A nanobody against a Taeniidae thioredoxin domain-containing protein

The starting design was a nanobody that lay with its long CDR3 across several loops of a thioredoxin domain-containing protein from Taeniidae, and with its framework against a neighbouring helix. Nothing was measured at the bench; all structures and effects on binding were computed.

Target sequence: MSKYEGSVQELDPHRLGQIEKQSRYSKTTHVILFYAAWCGHCEDLMSTFNEAAKVLSAKYSDIAFGKIDASKYKQELVHHDIKGYPTLMTLVDGNYKKFSGKRTLENISDFVGNSMSK

Starting nanobody: QVQLVESGGGVVQPGRSLRLSCAASGSISNIKVMGWYRQAPGKQRELVASIFIADGSTNYADSVKGRFTISRDNSKNTMYLQMNSLKPEDTAVYYCYAEAAISVDPDYVTAKYYWGQGTQVTVSS

Modelled complex:
Amino acid sequence: MSKYEGSVQELDPHRLGQIEKQSRYSKTTHVILFYAAWCGHCEDLMSTFNEAAKVLSAKYSDIAFGKIDASKYKQELVHHDIKGYPTLMTLVDGNYKKFSGKRTLENISDFVGNSMSK
Amino acid sequence: QVQLVESGGGVVQPGRSLRLSCAASGSISNIKVMGWYRQAPGKQRELVASIFIADGSTNYADSVKGRFTISRDNSKNTMYLQMNSLKPEDTAVYYCYAEAAISVDPDYVTAKYYWGQGTQVTVSS
């Protein structure tokens, strides 16, 4: 994938921790998908999430997209309180917000845009 | 409600083998993943191996690849960890783990997690 297309980065707990520590000192909004490899709903969302990464990275310069298998890293992510899949969040200035609603490109884009403007 | 009972831990010399067992009982039909974590003194609990129930695919920590094998006996609802070529650094409490899916929403699944009590594995000369 080209750099312009806003590649979604596969994260591990170490990299997620770095992102979280840096979030209070960075203008970058992180959009993070917590998924499970066995979850069909996560597969359904993945194409829309990848498209959102492309569209929003073209629109905004201070945005990064990542995903992490929270089933695989369950113990490492116990404090994130992931109760189900998929869980989509933004991380802005050290604060997580959770997406809710119908998982369309429009709704995800609005959610991310609203997270960034505050 | 899922109960997990481990067995097979012990004290062995380096280079030897052990086989851990984890018997699952209760409401086991929704289990999607089973596996093993371990925790050595002063360290964080780490994934050792896991197996996806639907297709039998496996995941292993790099430190155990080629030495440990996770498997499952569907007829007994029992998962196994065959630990070959054991090293002192494998010394830990080993925990059986299961993740069950509970779906009450058409586009979201809730996960519930179950842990065994742990079994001690000590590898020393």

Numbering runs sequentially along each chain, not by an antibody scheme. The nanobody's Lys32, Val33, Glu99, Ala101 and Val109 surrounded target Trp38, while its residues 108 to 111 ran along the target loop from Lys83 to Pro86. Nearby, its Tyr97 and Tyr113 rested on target Lys74, and its Tyr37, Arg45 and Trp115 on target Gln75.

1. E99Q and D107Q neutralized two CDR3 acids. Glu99 had hydrogen-bonded to target Trp38, Ser71 and Tyr85, and Asp107 had formed a salt bridge with target Arg103. The mutant was predicted to impair binding and could not be placed reliably. Either lost charge might have been responsible.

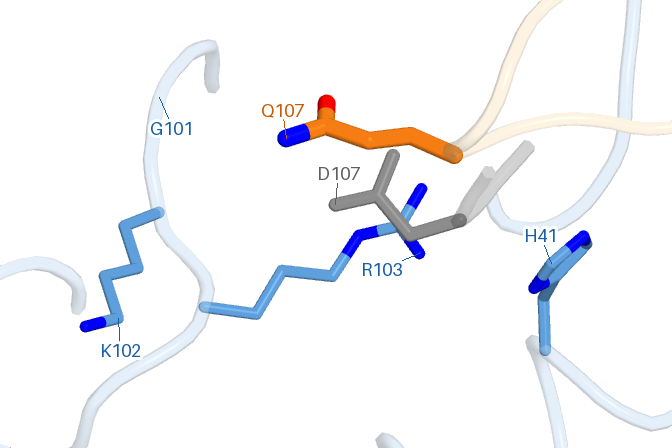
D107Q near target His41 and Arg103, with the old side chain gray, the new one orange and target residues blue. Here and below, any dashes link polar atoms that lie close in one sampled model; some don't hold up in repeat predictions, and the text doesn't count them.

2. K32W and A111I enlarged Lys32, which lay on target Trp38, and Ala111, which touched target Tyr85 and shared a backbone hydrogen bond with target Lys83. Together they were predicted to impair binding severely. No dependable pose emerged; crowding was plausible, but could not be pinned on either mutation.

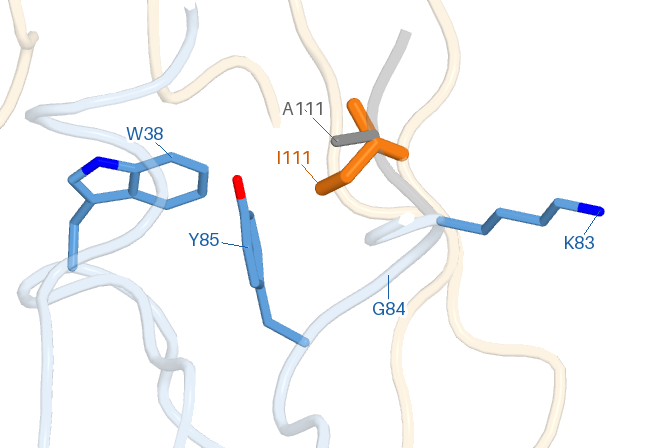
A111I beside target Trp38, Lys83, Gly84 and Tyr85.

3. Y97K and Y113H replaced both tyrosines on target Lys74, of which Tyr113 also hydrogen-bonded to target Tyr85. Predicted binding was greatly impaired, and the docking became uncertain. A new lysine beside the target's own may have been repelled.

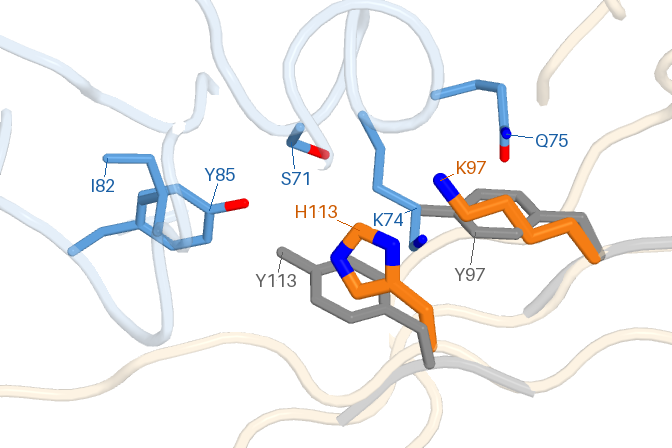
Y97K and Y113H laid onto the parent's pose, near target Lys74, Gln75 and Tyr85.

4. F52M changed the CDR2 ring resting on target Ala37, and E99Y the acid between target Trp38, Ser71 and Tyr85. This mutant was predicted to impair binding sharply. Its contacts were unresolved, though tyrosine probably fitted poorly into the glutamate's polar niche.

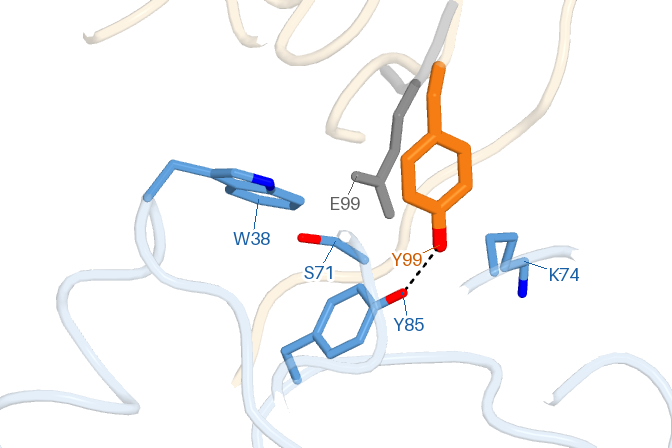
E99Y among target Trp38, Ser71, Lys74 and Tyr85.

5. D107M removed the charge facing target Arg103, while Y108F took the hydroxyl from a tyrosine that bonded to the backbone of target Gly84 and lay against Tyr85 and Pro86. The pair was predicted to impair binding. There was no trustworthy pose, but neither new side chain could have made the old polar contacts.

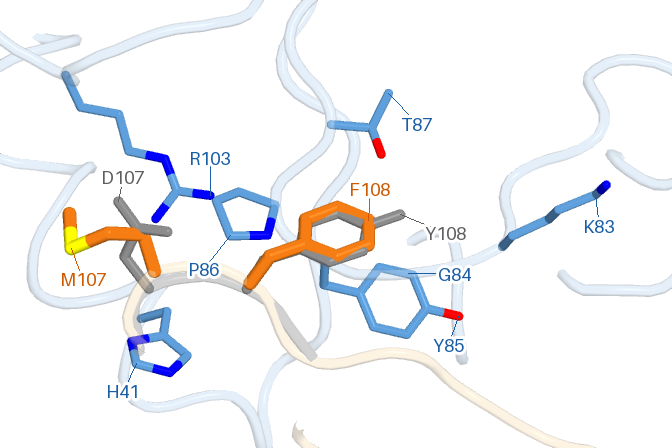
D107M and Y108F near target Gly84, Tyr85, Pro86 and Arg103.

6. K32M and E99I put hydrophobic side chains in place of two charged neighbours of target Trp38. A large impairment of binding was predicted, with no clear placement. The likeliest cause was that isoleucine could not supply Glu99's hydrogen bonds.

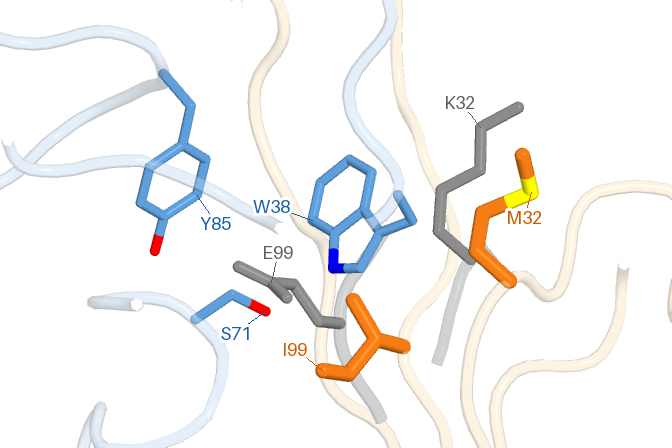
K32M and E99I with target Trp38, Ser71 and Tyr85.

7. F52Y added a hydroxyl to the ring on target Ala37, and D107G removed the side chain paired with target Arg103. The mutant was predicted to improve binding and became the parent sequence. Tyr52 kept its packing and gained a hydrogen bond to target Asp69, while Gly107 retained the backbone bond to Arg103. The salt bridge was thus dispensable here; the new bond, an easier turn at glycine, or both may have helped.

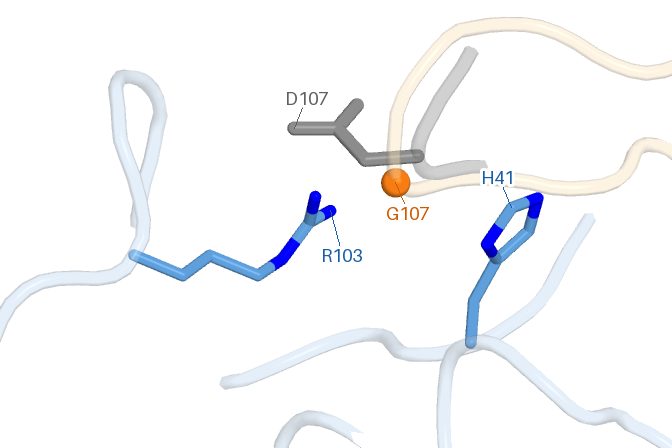
D107G with target His41 and Arg103.

8. Y52F removed the hydroxyl bonded to target Asp69, and G107Y put a ring on the glycine facing target Arg103. These mutations were predicted to impair binding. The Asp69 bond disappeared, and Tyr107 made only the existing backbone bond, perhaps sacrificing glycine's freedom for no return.

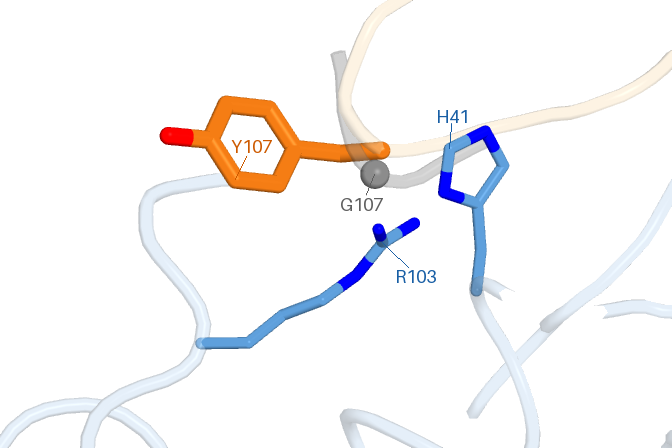
G107Y with target His41 and Arg103.

9. E99D shortened the acid bonded to target Trp38, Ser71 and Tyr85. Y113N replaced a ring that lay on target Lys74 and now bonded to the backbone of Ser71. The predicted impairment of binding was large. Asn113 still touched Lys74, but Asp99 reached only Ser71, and Ala111 lost its backbone bond to target Lys83. Aspartate was apparently too short to span the site.

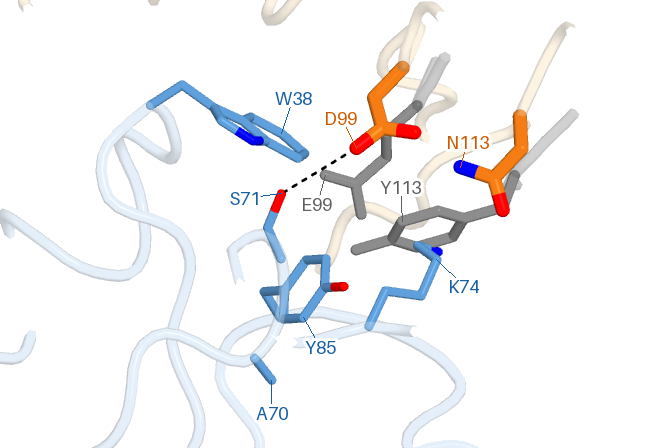
E99D and Y113N near target Trp38, Ser71, Lys74 and Tyr85.

10. K32R altered the lysine on target Trp38, and A111P an alanine that now touched target Trp38 and Tyr85 while bonding to the Lys83 backbone. The combination was predicted to impair binding. Arg32 stayed on Trp38, but Pro111 kept only Tyr85. Proline lacks an amide hydrogen, which probably explained the missing backbone bond.

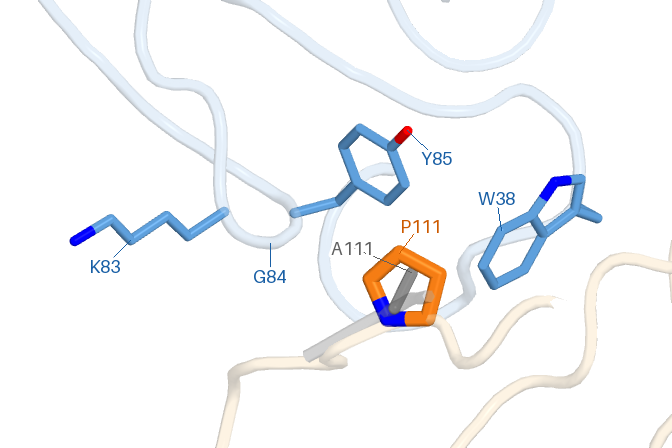
A111P beside target Trp38, Lys83, Gly84 and Tyr85.

11. E99K reversed the charge beside target Trp38, Ser71 and Tyr85, and Y108P replaced the ring covering target Gly84 to Pro86. They were predicted to impair binding heavily, leaving no convincing pose. Presumably lysine could not accept the hydrogen bonds, nor proline cover the same surface.

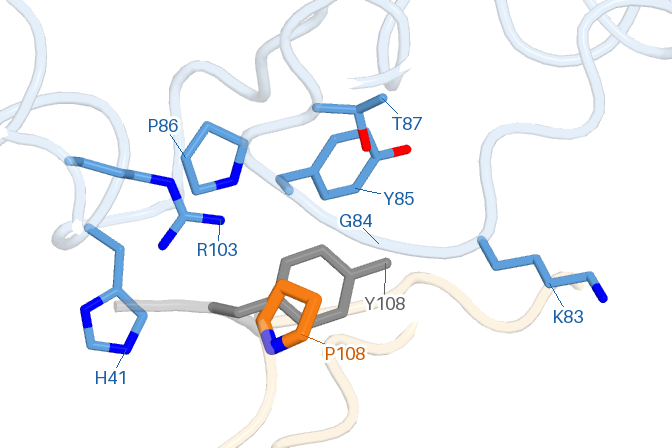
Y108P laid onto the parent's pose, near target Gly84, Tyr85 and Pro86.

12. V104P and D105E changed the CDR3 tip, where Val104 grazed target His41 and the backbone of Asp105 hydrogen-bonded to it. Modelled binding was strongly impaired, and the nanobody's position was uncertain. Such light contacts did not explain so large an effect, although proline might have distorted the loop.

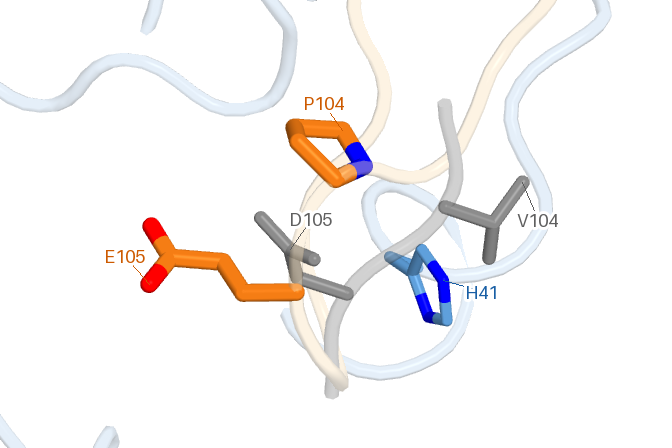
V104P and D105E near target His41.

13. V109I and A111Q enlarged two residues whose backbones paired with target Tyr85 and Lys83, respectively. Both touched target Trp38 and Tyr85, and Val109 also met Cys39. The mutant was predicted to impair binding severely. Without a reliable structure, crowding at 109 or a poorly satisfied amide at 111 remained guesses.

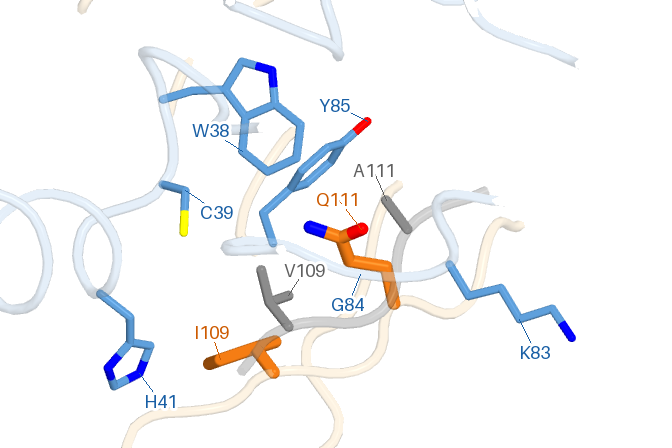
V109I and A111Q with target Trp38, Cys39, Lys83 and Tyr85.

14. A111I enlarged the alanine against target Trp38 and Tyr85, and Y113D replaced the tyrosine on target Lys74. This pair was predicted to improve binding and was carried forward. Ile111 kept the backbone bond and added packing against target Lys83, while both Asp113 and Glu99 formed salt bridges with Lys74. Fuller packing and complementary charge could each have contributed. Since isoleucine was accommodated here, the trouble in mutant 2 probably came from K32W or the different surroundings.

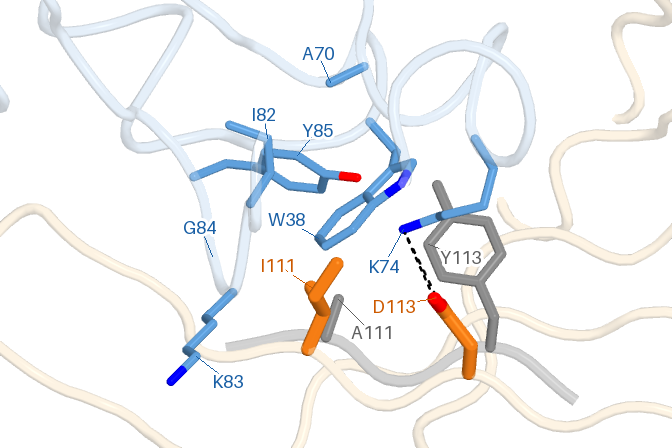
A111I and Y113D with target Trp38, Lys74, Lys83 and Tyr85.

15. D55S in CDR2 and K112F in CDR3 changed residues with no persistent target contact. They were predicted to improve binding, and both entered the parent sequence. Neither new residue engaged the target steadily. Tyr52 gained packing on target Trp38 but lost its bond to Asp69, and the nanobody's Asn59 left target Lys72. These shifts did not readily explain the gain, which may have reflected loop conformation.

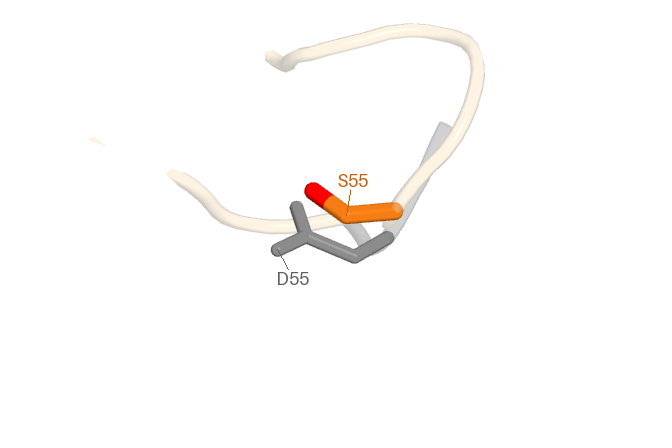
D55S, with no target residue close enough to draw.

16. Y52P replaced the ring on target Ala37 and Trp38, and Y97F trimmed the tyrosine on target Lys74. Predicted binding was essentially unchanged, and the parent sequence was retained. Pro52 made no lasting contact, Phe97 stayed on Lys74, and Glu99 gained packing against target Ser71 and Lys74. Either the ring at 52 and the hydroxyl at 97 mattered little here, or the effects offset each other.

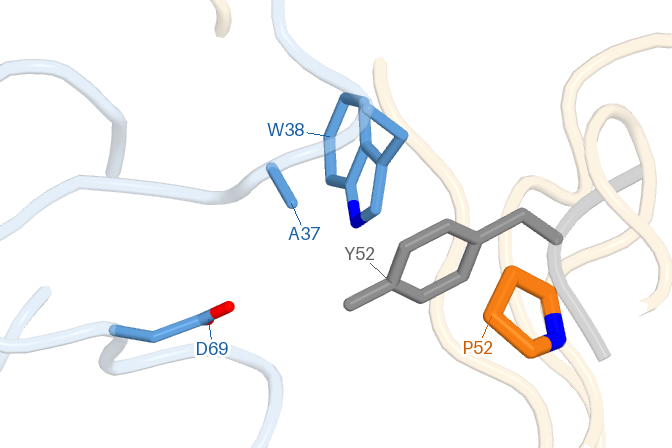
Y52P near target Ala37, Trp38 and Asp69.

17. Y52F trimmed the ring on target Ala37 and Trp38, while Y108G removed the one spanning target Gly84, Tyr85, Pro86 and Arg103. The mutant was predicted to impair binding greatly. Phe52 kept both contacts, whereas Gly108 only skimmed the surface and lacked the Gly84 hydrogen bond, making the loss of Tyr108 the likelier cause.

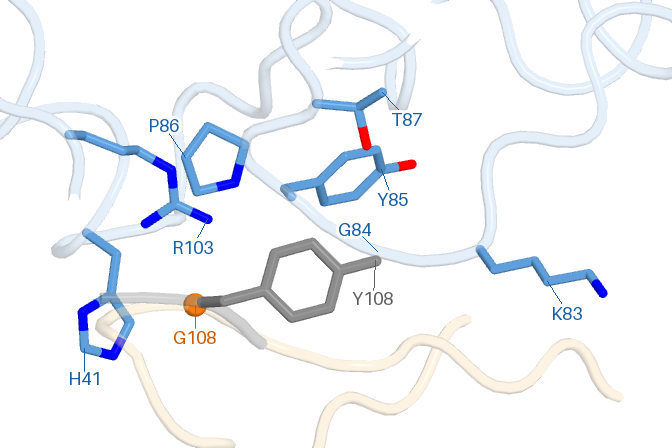
Y108G near target Gly84, Tyr85, Pro86 and Arg103.

The best design was mutant 15, carrying F52Y, D55S, D107G, A111I, K112F and Y113D. Together these were predicted to improve binding greatly over the start, and the interface was modelled with confidence.

Final nanobody: QVQLVESGGGVVQPGRSLRLSCAASGSISNIKVMGWYRQAPGKQRELVASIYIASGSTNYADSVKGRFTISRDNSKNTMYLQMNSLKPEDTAVYYCYAEAAISVDPGYVTIFDYWGQGTQVTVSS

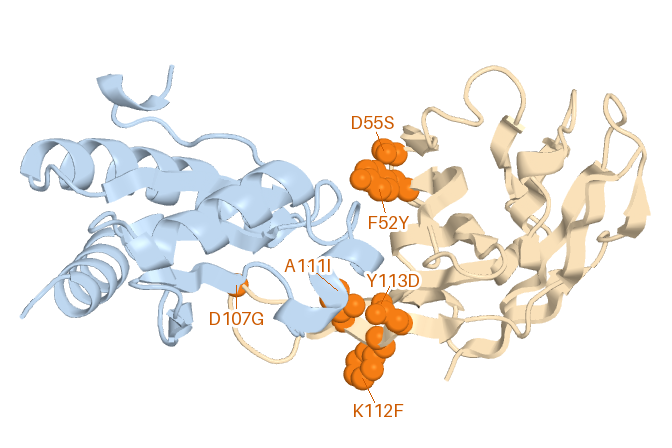
The final complex, with the target pale blue, the nanobody pale orange and side chains that differ from the start as orange spheres.

The predictions favored a binder whose CDR3 gripped target Trp38 and the Lys83 to Pro86 loop. That meant glutamate at 99, long enough to bond to target Trp38, Ser71 and Tyr85; tyrosine at 108 to cover the loop; and valine at 109 and isoleucine at 111, combining hydrophobic packing with backbone pairing. Around this core they favored aspartate at 113 and an aromatic ring at 97 against target Lys74, with glycine at 107. Position 52 appeared more tolerant.

Because mutations came in pairs, these individual preferences remained inferences. The predictions argued against replacing the binder's Glu99 or Tyr108, adding bulk at 32, 107 or 109, placing proline at 104 or 111, or bringing a positive charge up to target Lys74.